# Nanobody variants against Pseudomonas RelE

The target is the addiction module toxin RelE from Pseudomonas.

Target sequence: MSDIYIRYTDLAQSSLEDQVEHLSLYQDFTQAMLRVSNLIDTIQDKLLSAPLGYPISPQLSDLGVLHYRELNTDGYRVFYEIVEADNAIVVKLVLGSKQSVESALIRYCLLQPI

Starting nanobody, numbered sequentially along the chain: QVQLVESGGGLVQPGGSLRLSCAASGFTFDDNAVLGMGWFRQAPGQGLEAVAAISLLLNITYYADSVKGRFTISRDNSKNTLYLQMNSLRAEDTAVYYCAAARYFDPGHPGVMDYWGQGTLVTVSS

Predicted structure:
């Protein structure tokens, strides 16, 4: 079996950095950083264990984007796809459970469905 | 197969500077197999102390209070090397410095590090 790996788009990285920044408004920076680091660890474990185990995103499907899967964990929504040509799981965007997907797409200057 | 090799330690006078290097092999800084790296130190008769750490994914840094403003962690992805620039060195900075790496980033917790270098001695003395 080929080893599947995870990569993060620049947008996904920016959205995770924004979660650290947001949490830092309400707790000290080290605690905010640890929480997001633990989230990343959970993303890695869950997606590597079951890449196809999570459904096509209902929220993105409502916006006409039909190829991304959605993992919900620890109060976050993780939008990802599988790129079989690269044997890769590609994390596209990470949002808090209360963030609007539409507003996030505007803020981050958009995911392009391909 | 992951290996970490430190260099740059030595003897230096108080107020001096050293730069430590940690050359990594067996992974690359952008392949997400290793998400955290850092520097730990152990002074004679003391336990391990976290000095500085960096998240390889988020490029976010952590520093122990005792070194803030004097030490800078950085990396060069093209050389697959982690650095610790140590300025304004004091006698209490004398220790064996270790480079360490982990699948996930948890600053200040040496028990979660998966890979360790052999250590490089830094001695700050007149």
């Amino acid at each position: 079996m080929s080893d599947i790996y995870i990569r993060y788009t620049d947008l996904a990285q920016s959205s995770l950095e924004d979660q650290v920044e947001h949490l830092s408004l309400y707790q000290d920076f080290t605690q905010a950083m640890l929480r997001v680091s633990n989230l990343i660890d959970t993303i890695q474990d869950k997606l590597l264990s079951a890449p196809l185990g999570y459904p096509i995103s209902p929220q993105l499907s409502d916006l006409g984007v039909l190829h991304y899967r959605e993992l919900n964990t620890d109060g976050y929504r993780v939008f990802y796809e599988i790129v079989e040509a690269d044997n890769a799981i590609v994390v596209k965007l990470v949002l808090g459970s209360k963030q609007s997907v539409e507003s996030a797409l505007i803020r981050y200057c958009l995911l392009q469905p391909i | 197969q992951v290996q970490l090799v430190e260099s740059g330690g030595g003897l230096v006078q108080p107020g001096g500077s050293l730069r430590l290097s940690c050359a990594a092999s067996g992974f690359t800084f952008d392949d997400n197999a290793v998400l955290g790296m850092g520097w730990f130190r152990q002074a004679p008769g003391q336990g391990l102390e976290a000095v500085a750490a960096i998240s390889l994914l988020l490029n976010i840094t952590y520093y122990a209070d005792s070194v803030k403003g004097r030490f800078t962690i950085s990396r060069d992805n093209s050389k697959n090397t982690l650095y610790l620039q140590m300025n304004s060195l004091r006698a209490e900075d004398t220790a064996v410095y270790y480079c360490a790496a982990a699948r996930y980033f948890d600053p200040g917790h040496p028990g979660v590090m998966d890979y360790w270098g052999q250590g490089t001695l830094v001695t700050v003395s007149s």

All structures and binding outcomes here are computed predictions, not measurements.

## I60V

Computed binding goes down with I60V. In the parent, here the starting design, I60 of CDR2 rests against target V20, F29 and M33. Valine is one carbon smaller and may fill this hydrophobic patch less well, but the mutant cannot be placed reliably on the target.

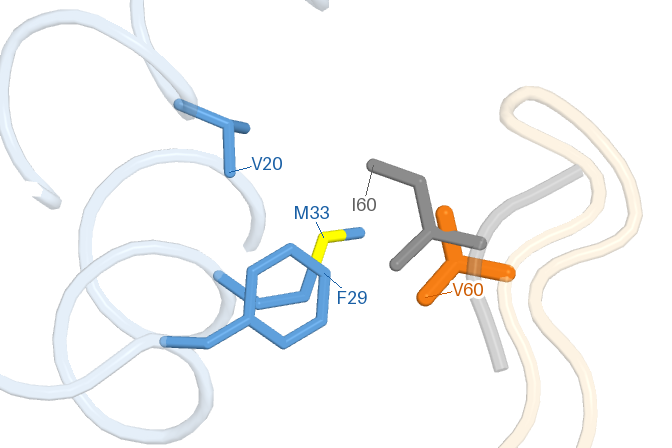
I60V near target V20, F29 and M33, with the old side chain gray, the new one orange and target residues blue. These views use one predicted model apiece and draw its polar contacts as dashes; the text follows the consensus of the predictions, so the two can differ.

## L58W/P107L

The L58W/P107L mutant comes out behind in the prediction. The parent's L58, in CDR2, lies against target L16, E17 and I40, while P107 in CDR3 only grazes target M33. Tryptophan may be too bulky, though the mutant's binding geometry is uncertain and either replacement could be responsible.

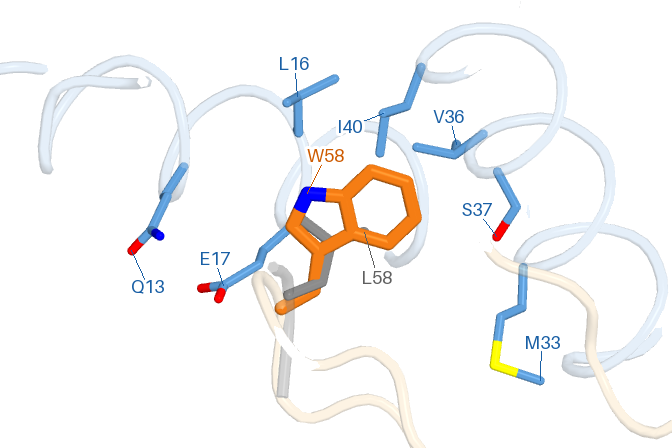
L58W laid onto the parent's pose, near target Q13, L16, E17 and I40.

## L57N/Y104Q

Predicted affinity is lower for L57N/Y104Q. In the parent, L57 of CDR2 meets target Y8, Q13 and I40, and Y104 of CDR3 leans on target D41. Both become polar amides, which plausibly costs nonpolar contact, but there is no dependable model of this complex to confirm it.

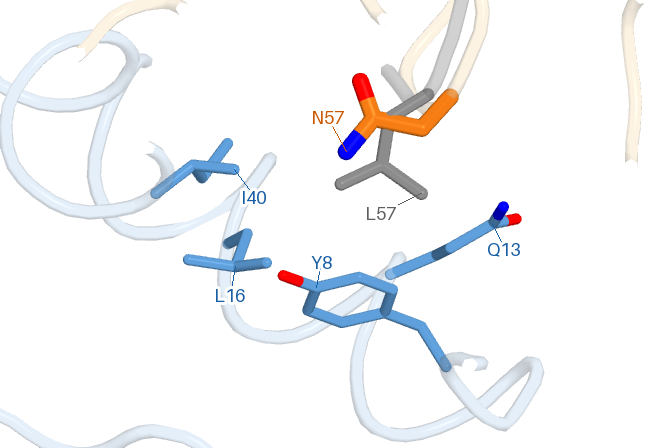
L57N laid onto the parent's pose, near target Y8, Q13, L16 and I40.

## I60L/Y104R

With I60L/Y104R, computed binding goes up sharply, and this mutant becomes the parent. L60 keeps target V20 and M33 but gives up F29. R104 lies against target D41 as the tyrosine did, now bringing a positive charge to that acidic residue. Elsewhere, binder L58 reaches target Q13, and binder N59 gains a backbone hydrogen bond to target E17. Charge complementarity and a better seated CDR2 are both plausible causes, which this mutant cannot separate.

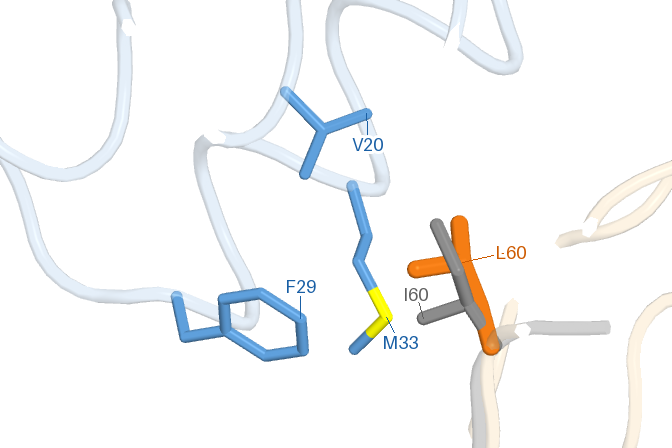
I60L beside target V20, F29 and M33.

## D31Y/D106Y

The calculation strongly disfavors D31Y/D106Y. In CDR1, D31 only brushes target I6, whereas Y31 lies against target Y5. In CDR3, position 106 trades its contact with target L34 for a hydrogen bond to target D41. The backbone hydrogen bonds from binder N32 to target Q44 and from binder N59 to target E17 disappear, as does the contact of binder L58 with target Q13. The new rings may find their partners at the cost of shifting the wider interface.

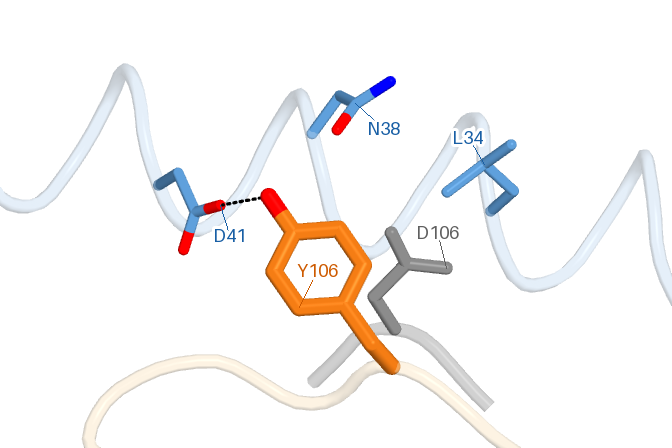
D106Y beside target L34, N38 and D41.

## F105W

F105W, in CDR3, lowers predicted affinity. Both aromatic residues sit against target M33 and make a backbone hydrogen bond to target S37. The contacts therefore do not explain the drop, although the larger indole may fit less comfortably against the helix.

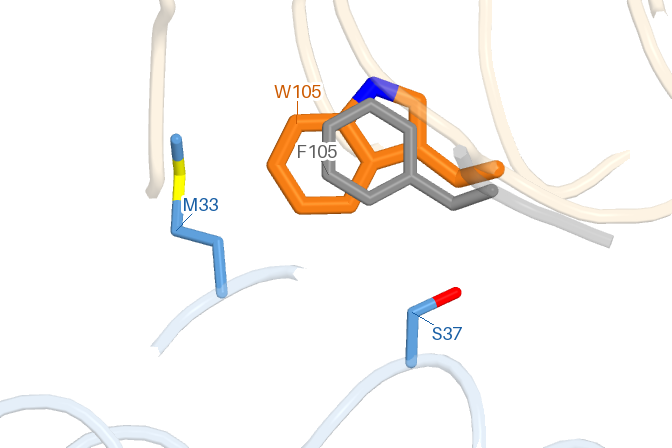
F105W beside target M33 and S37.

## H109D

H109D comes out ahead in the prediction and is carried forward. Neither histidine nor aspartate at this CDR3 position has a lasting contact with the target. An effect on loop conformation or charge balance is possible, but the contacts offer no explanation.

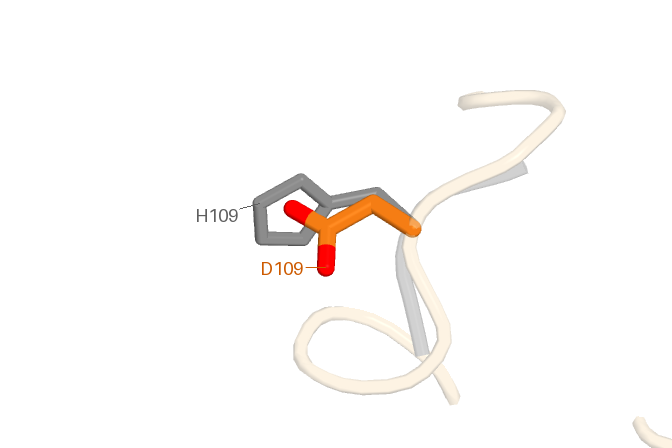
H109D, with no target residue close enough to draw.

## R104Y

Computed binding falls steeply with R104Y, which restores the starting residue. In the current parent, R104 forms a salt bridge with target D41 and a hydrogen bond to target N38. Tyrosine still touches D41 but makes neither polar interaction, and binder N59 loses its backbone bond to target E17. This single replacement shows that the arginine matters in its own right, probably because its charged, hydrogen-bonding tip suits this part of the helix.

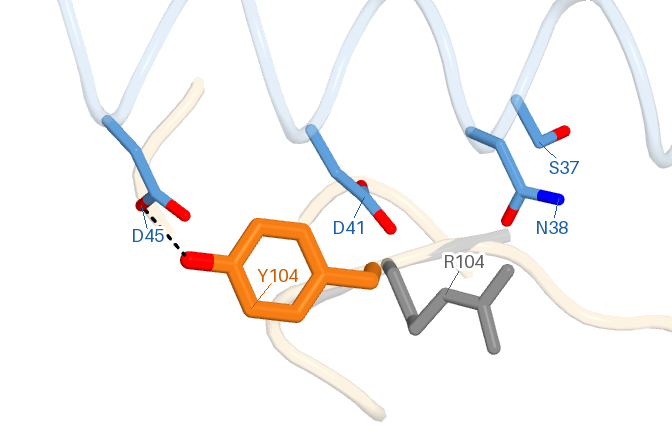
R104Y beside target S37, N38, D41 and D45.

## V34I

Predicted affinity is essentially unchanged by V34I, so the parent stays. This CDR1 position makes no persistent target contact with either side chain, consistent with an extra carbon mattering little.

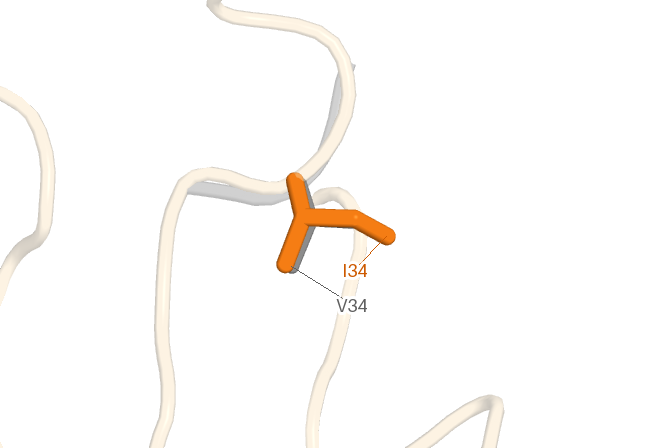
V34I, with no target residue within drawing range.

## T61K/R104Y

T61K/R104Y comes out far behind in the prediction. Position 61, in CDR2, only skims target F29 and M33 before and after. Y104 finds a hydrogen bond to target D45, but lacks the arginine's bonds to target N38 and D41. Binder L58 also loses target Q13, and binder N59 its bond to target E17. The result resembles R104Y alone, so the missing arginine could account for it.

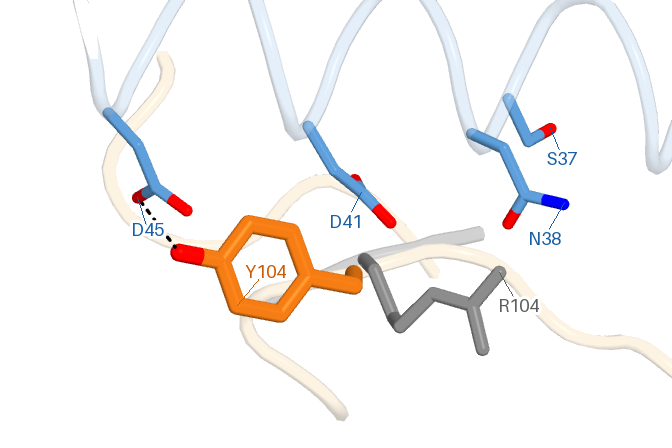
R104Y in the double mutant, beside target S37, N38, D41 and D45.

## L35K/T61K

L35K/T61K is disfavored by the calculation. L35 in CDR1 touches target Q44, whereas K35 lies along target I40 and forms a salt bridge with target D41. K61 remains at the fringe of the interface. CDR2 rearranges: L58 exchanges target Q13 and E17 for V36, L60 picks up target F29, and N59 loses its bond to target E17. The added salt bridge apparently does not offset the other changes.

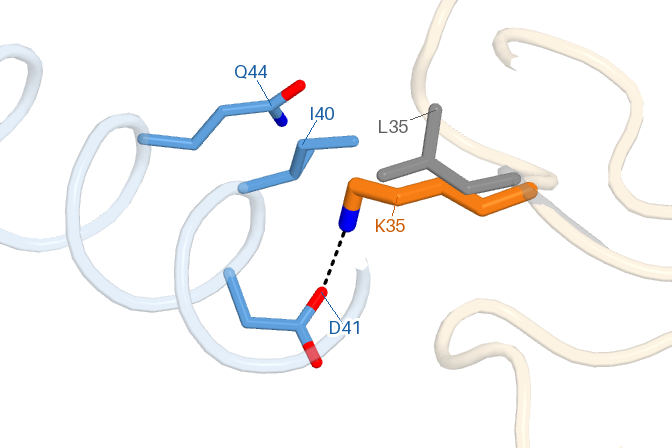
L35K beside target I40, D41 and Q44.

## L57Y/F105Y

Predicted affinity is much lower for L57Y/F105Y. The parent's L57 nestles among target Y8, Q13 and I40, and its F105 covers target M33 with a backbone bond to target S37. Tyrosine adds bulk at 57 and a hydroxyl at both largely nonpolar sites. Either could be costly, but the mutant has no trustworthy bound arrangement to inspect.

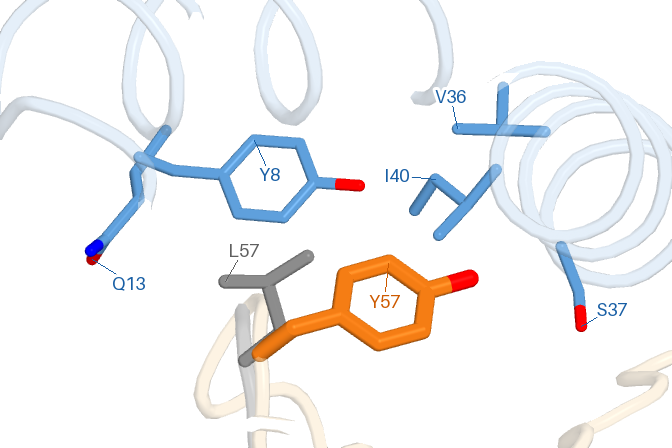
L57Y laid onto the parent's pose, near target Y8, Q13, V36, S37 and I40.

## D31M

D31M sends computed binding far down. Methionine reaches target Y5, where aspartate had only a glancing contact with target I6, and binder L60 gains target F29. However, binder L58 leaves target Q13 and binder N59 loses its bond to target E17. The mutant containing D31Y shares these losses, suggesting that a larger, more hydrophobic residue drawn toward target Y5 pulls CDR2 out of place.

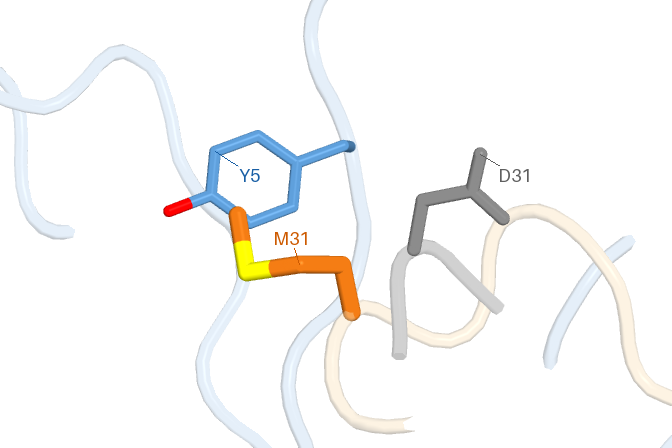
D31M beside target Y5.

## L35I

The prediction puts L35I behind the parent. Leucine rests against target Q44, while isoleucine holds no stable target contact. The two are the same size, so branching closer to the backbone probably leaves the side chain poorly shaped to reach the helix.

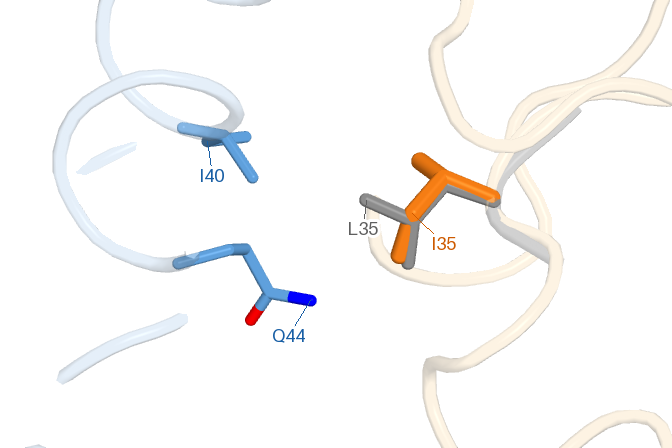
L35I beside target I40 and Q44.

## R104Y/D106V

For R104Y/D106V, predicted affinity is lower. Y104 settles against target S37, without the arginine's hydrogen bond to target N38 or salt bridge with target D41. V106 keeps the contact with target L34, and binder P107 gains one with target M33. The drop is smaller than for R104Y alone, hinting that valine suits the nonpolar target L34, although D106V is not tested by itself.

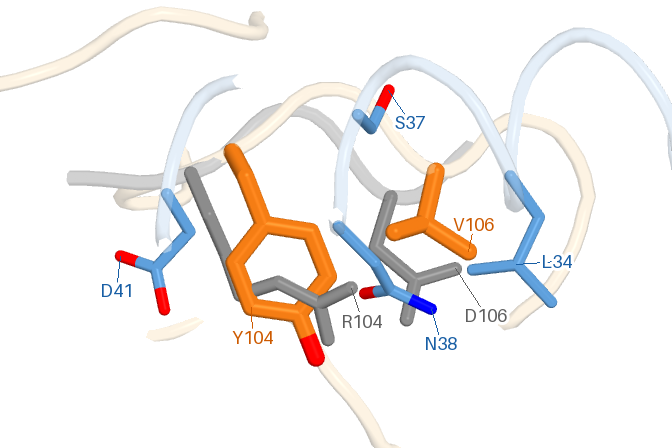
R104Y/D106V beside target L34, S37, N38 and D41.

## V34I/A102N

The calculation favors V34I/A102N, and both replacements pass into the parent. Neither position contacts the target consistently, before or after. The visible change is next to N102 in CDR3: R103 gains salt bridges with target D41 and D45, while R104 leaves D41 and lies against target N38. Since V34I alone is neutral, the gain probably comes from A102N or from the pairing, perhaps through repositioning of the two arginines.

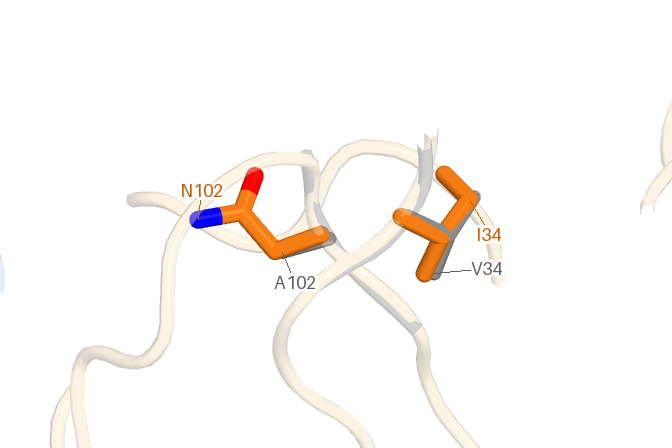
V34I/A102N, with no target residue near enough to show.

## L60V/D106N

Computed binding drops sharply with L60V/D106N. V60 touches target F29 and M33 but no longer reaches V20, and N106 lets go of target L34. Binder L58 shifts from target Q13 to V36, binder N59 loses its bond to target E17, and binder R103 loses its salt bridge with target D41. Together with I60V, this suggests that valine is too short at 60, though D106N may share the blame.

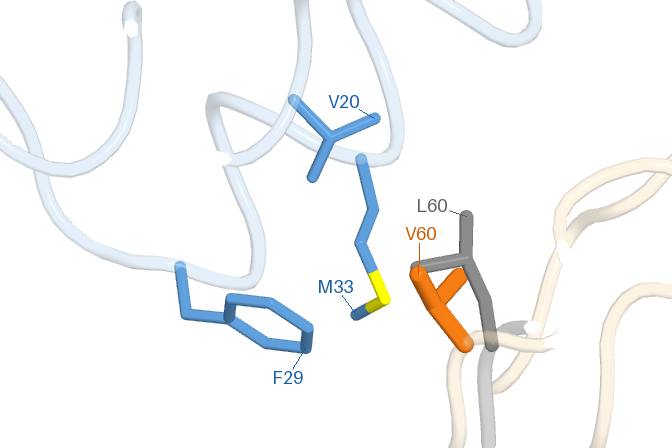
L60V beside target V20, F29 and M33.

## N32S

N32S is heavily disfavored by the calculation. N32, in CDR1, links a target strand and helix: it hydrogen-bonds to the backbone of target I6, lies against target Y8 and makes a backbone hydrogen bond to target Q44. Serine retains only the Y8 contact, probably because it lacks the amide's reach. Target D41 switches its salt bridge from binder R103 to R104, and binder L35 gains target Q44. CDR2 loses its contact with target Q13 and its backbone bond to target E17.

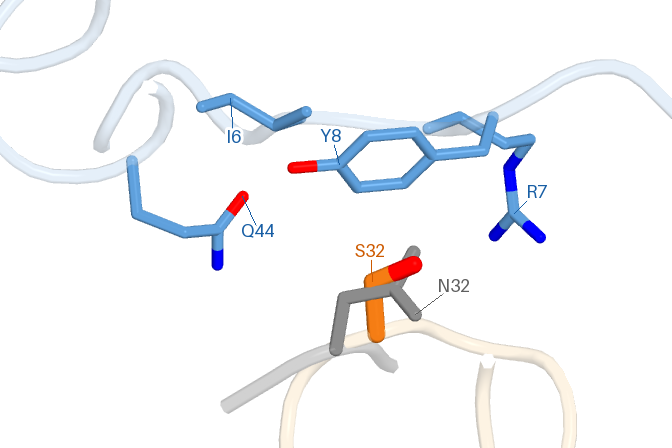
N32S beside target I6, R7, Y8 and Q44.

## N32F

With N32F, predicted affinity is far lower. Phenylalanine keeps the contact with target Y8 but neither hydrogen bond. Binder L58 slides from target Q13 and E17 to V20 and V36, binder N59 loses its bond to target E17, and binder R104 regains contact with target D41. A smaller and a larger residue both fare badly at 32, pointing to asparagine's hydrogen-bonding geometry as the likely requirement.

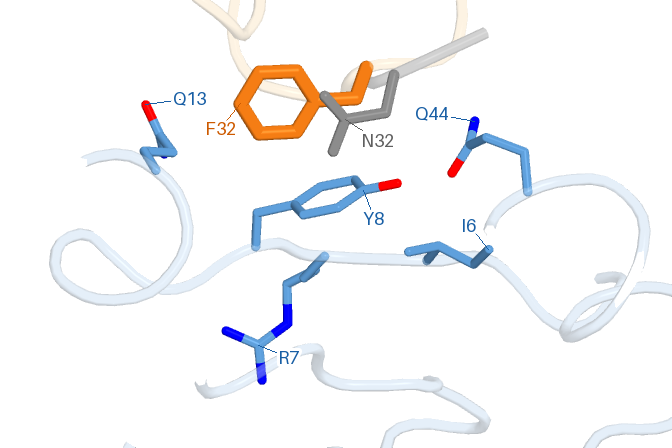
N32F beside target I6, R7, Y8, Q13 and Q44.

## V34I/I60L/A102N/Y104R/H109D

The best design overall combines I60L/Y104R, H109D and V34I/A102N. Its predicted affinity is far higher than that of the starting nanobody, and its interface is modeled with confidence.

Final sequence: QVQLVESGGGLVQPGGSLRLSCAASGFTFDDNAILGMGWFRQAPGQGLEAVAAISLLLNLTYYADSVKGRFTISRDNSKNTLYLQMNSLRAEDTAVYYCAANRRFDPGDPGVMDYWGQGTLVTVSS

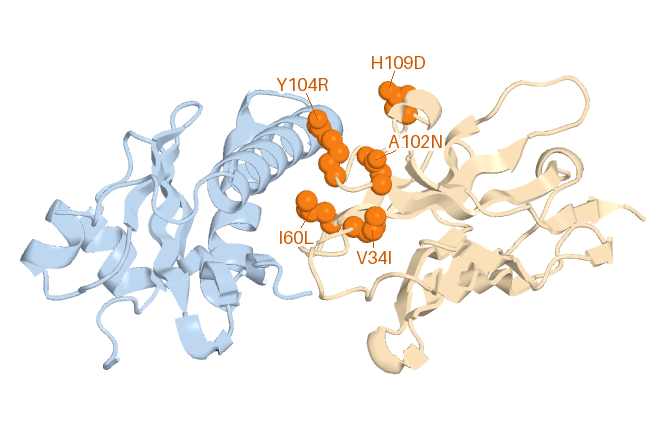
The final complex, with the target pale blue, the binder pale orange and side chains that differ from the start as orange spheres.

The predictions favor medium-sized aliphatic side chains in CDR2: L57 against target Y8, Q13 and I40, L58 against target Q13, L16, E17 and I40, and L60 against target V20 and M33. In CDR1 they favor asparagine at 32, bonded to target I6 and Q44, along with D31 and L35.

In CDR3, they favor positive charge facing the acidic stretch of the target helix, with R103 pairing with target D41 and D45 and R104 hydrogen-bonding to target N38. F105 supplies a plain aromatic ring for target M33, and D106 lies against target L34. Binder N102 and D109 appear to help indirectly.

The calculations argue against valine at 60, tyrosine at 104, tryptophan at 105, serine or phenylalanine at 32, and large hydrophobic residues at 31. Aromatics at 57 and 58 also look unfavorable, though they appear only in double mutants. A new local contact is a poor guide by itself: every mutant seen to lose the backbone bond between binder N59 and target E17 comes out behind in the prediction, whatever it gains elsewhere.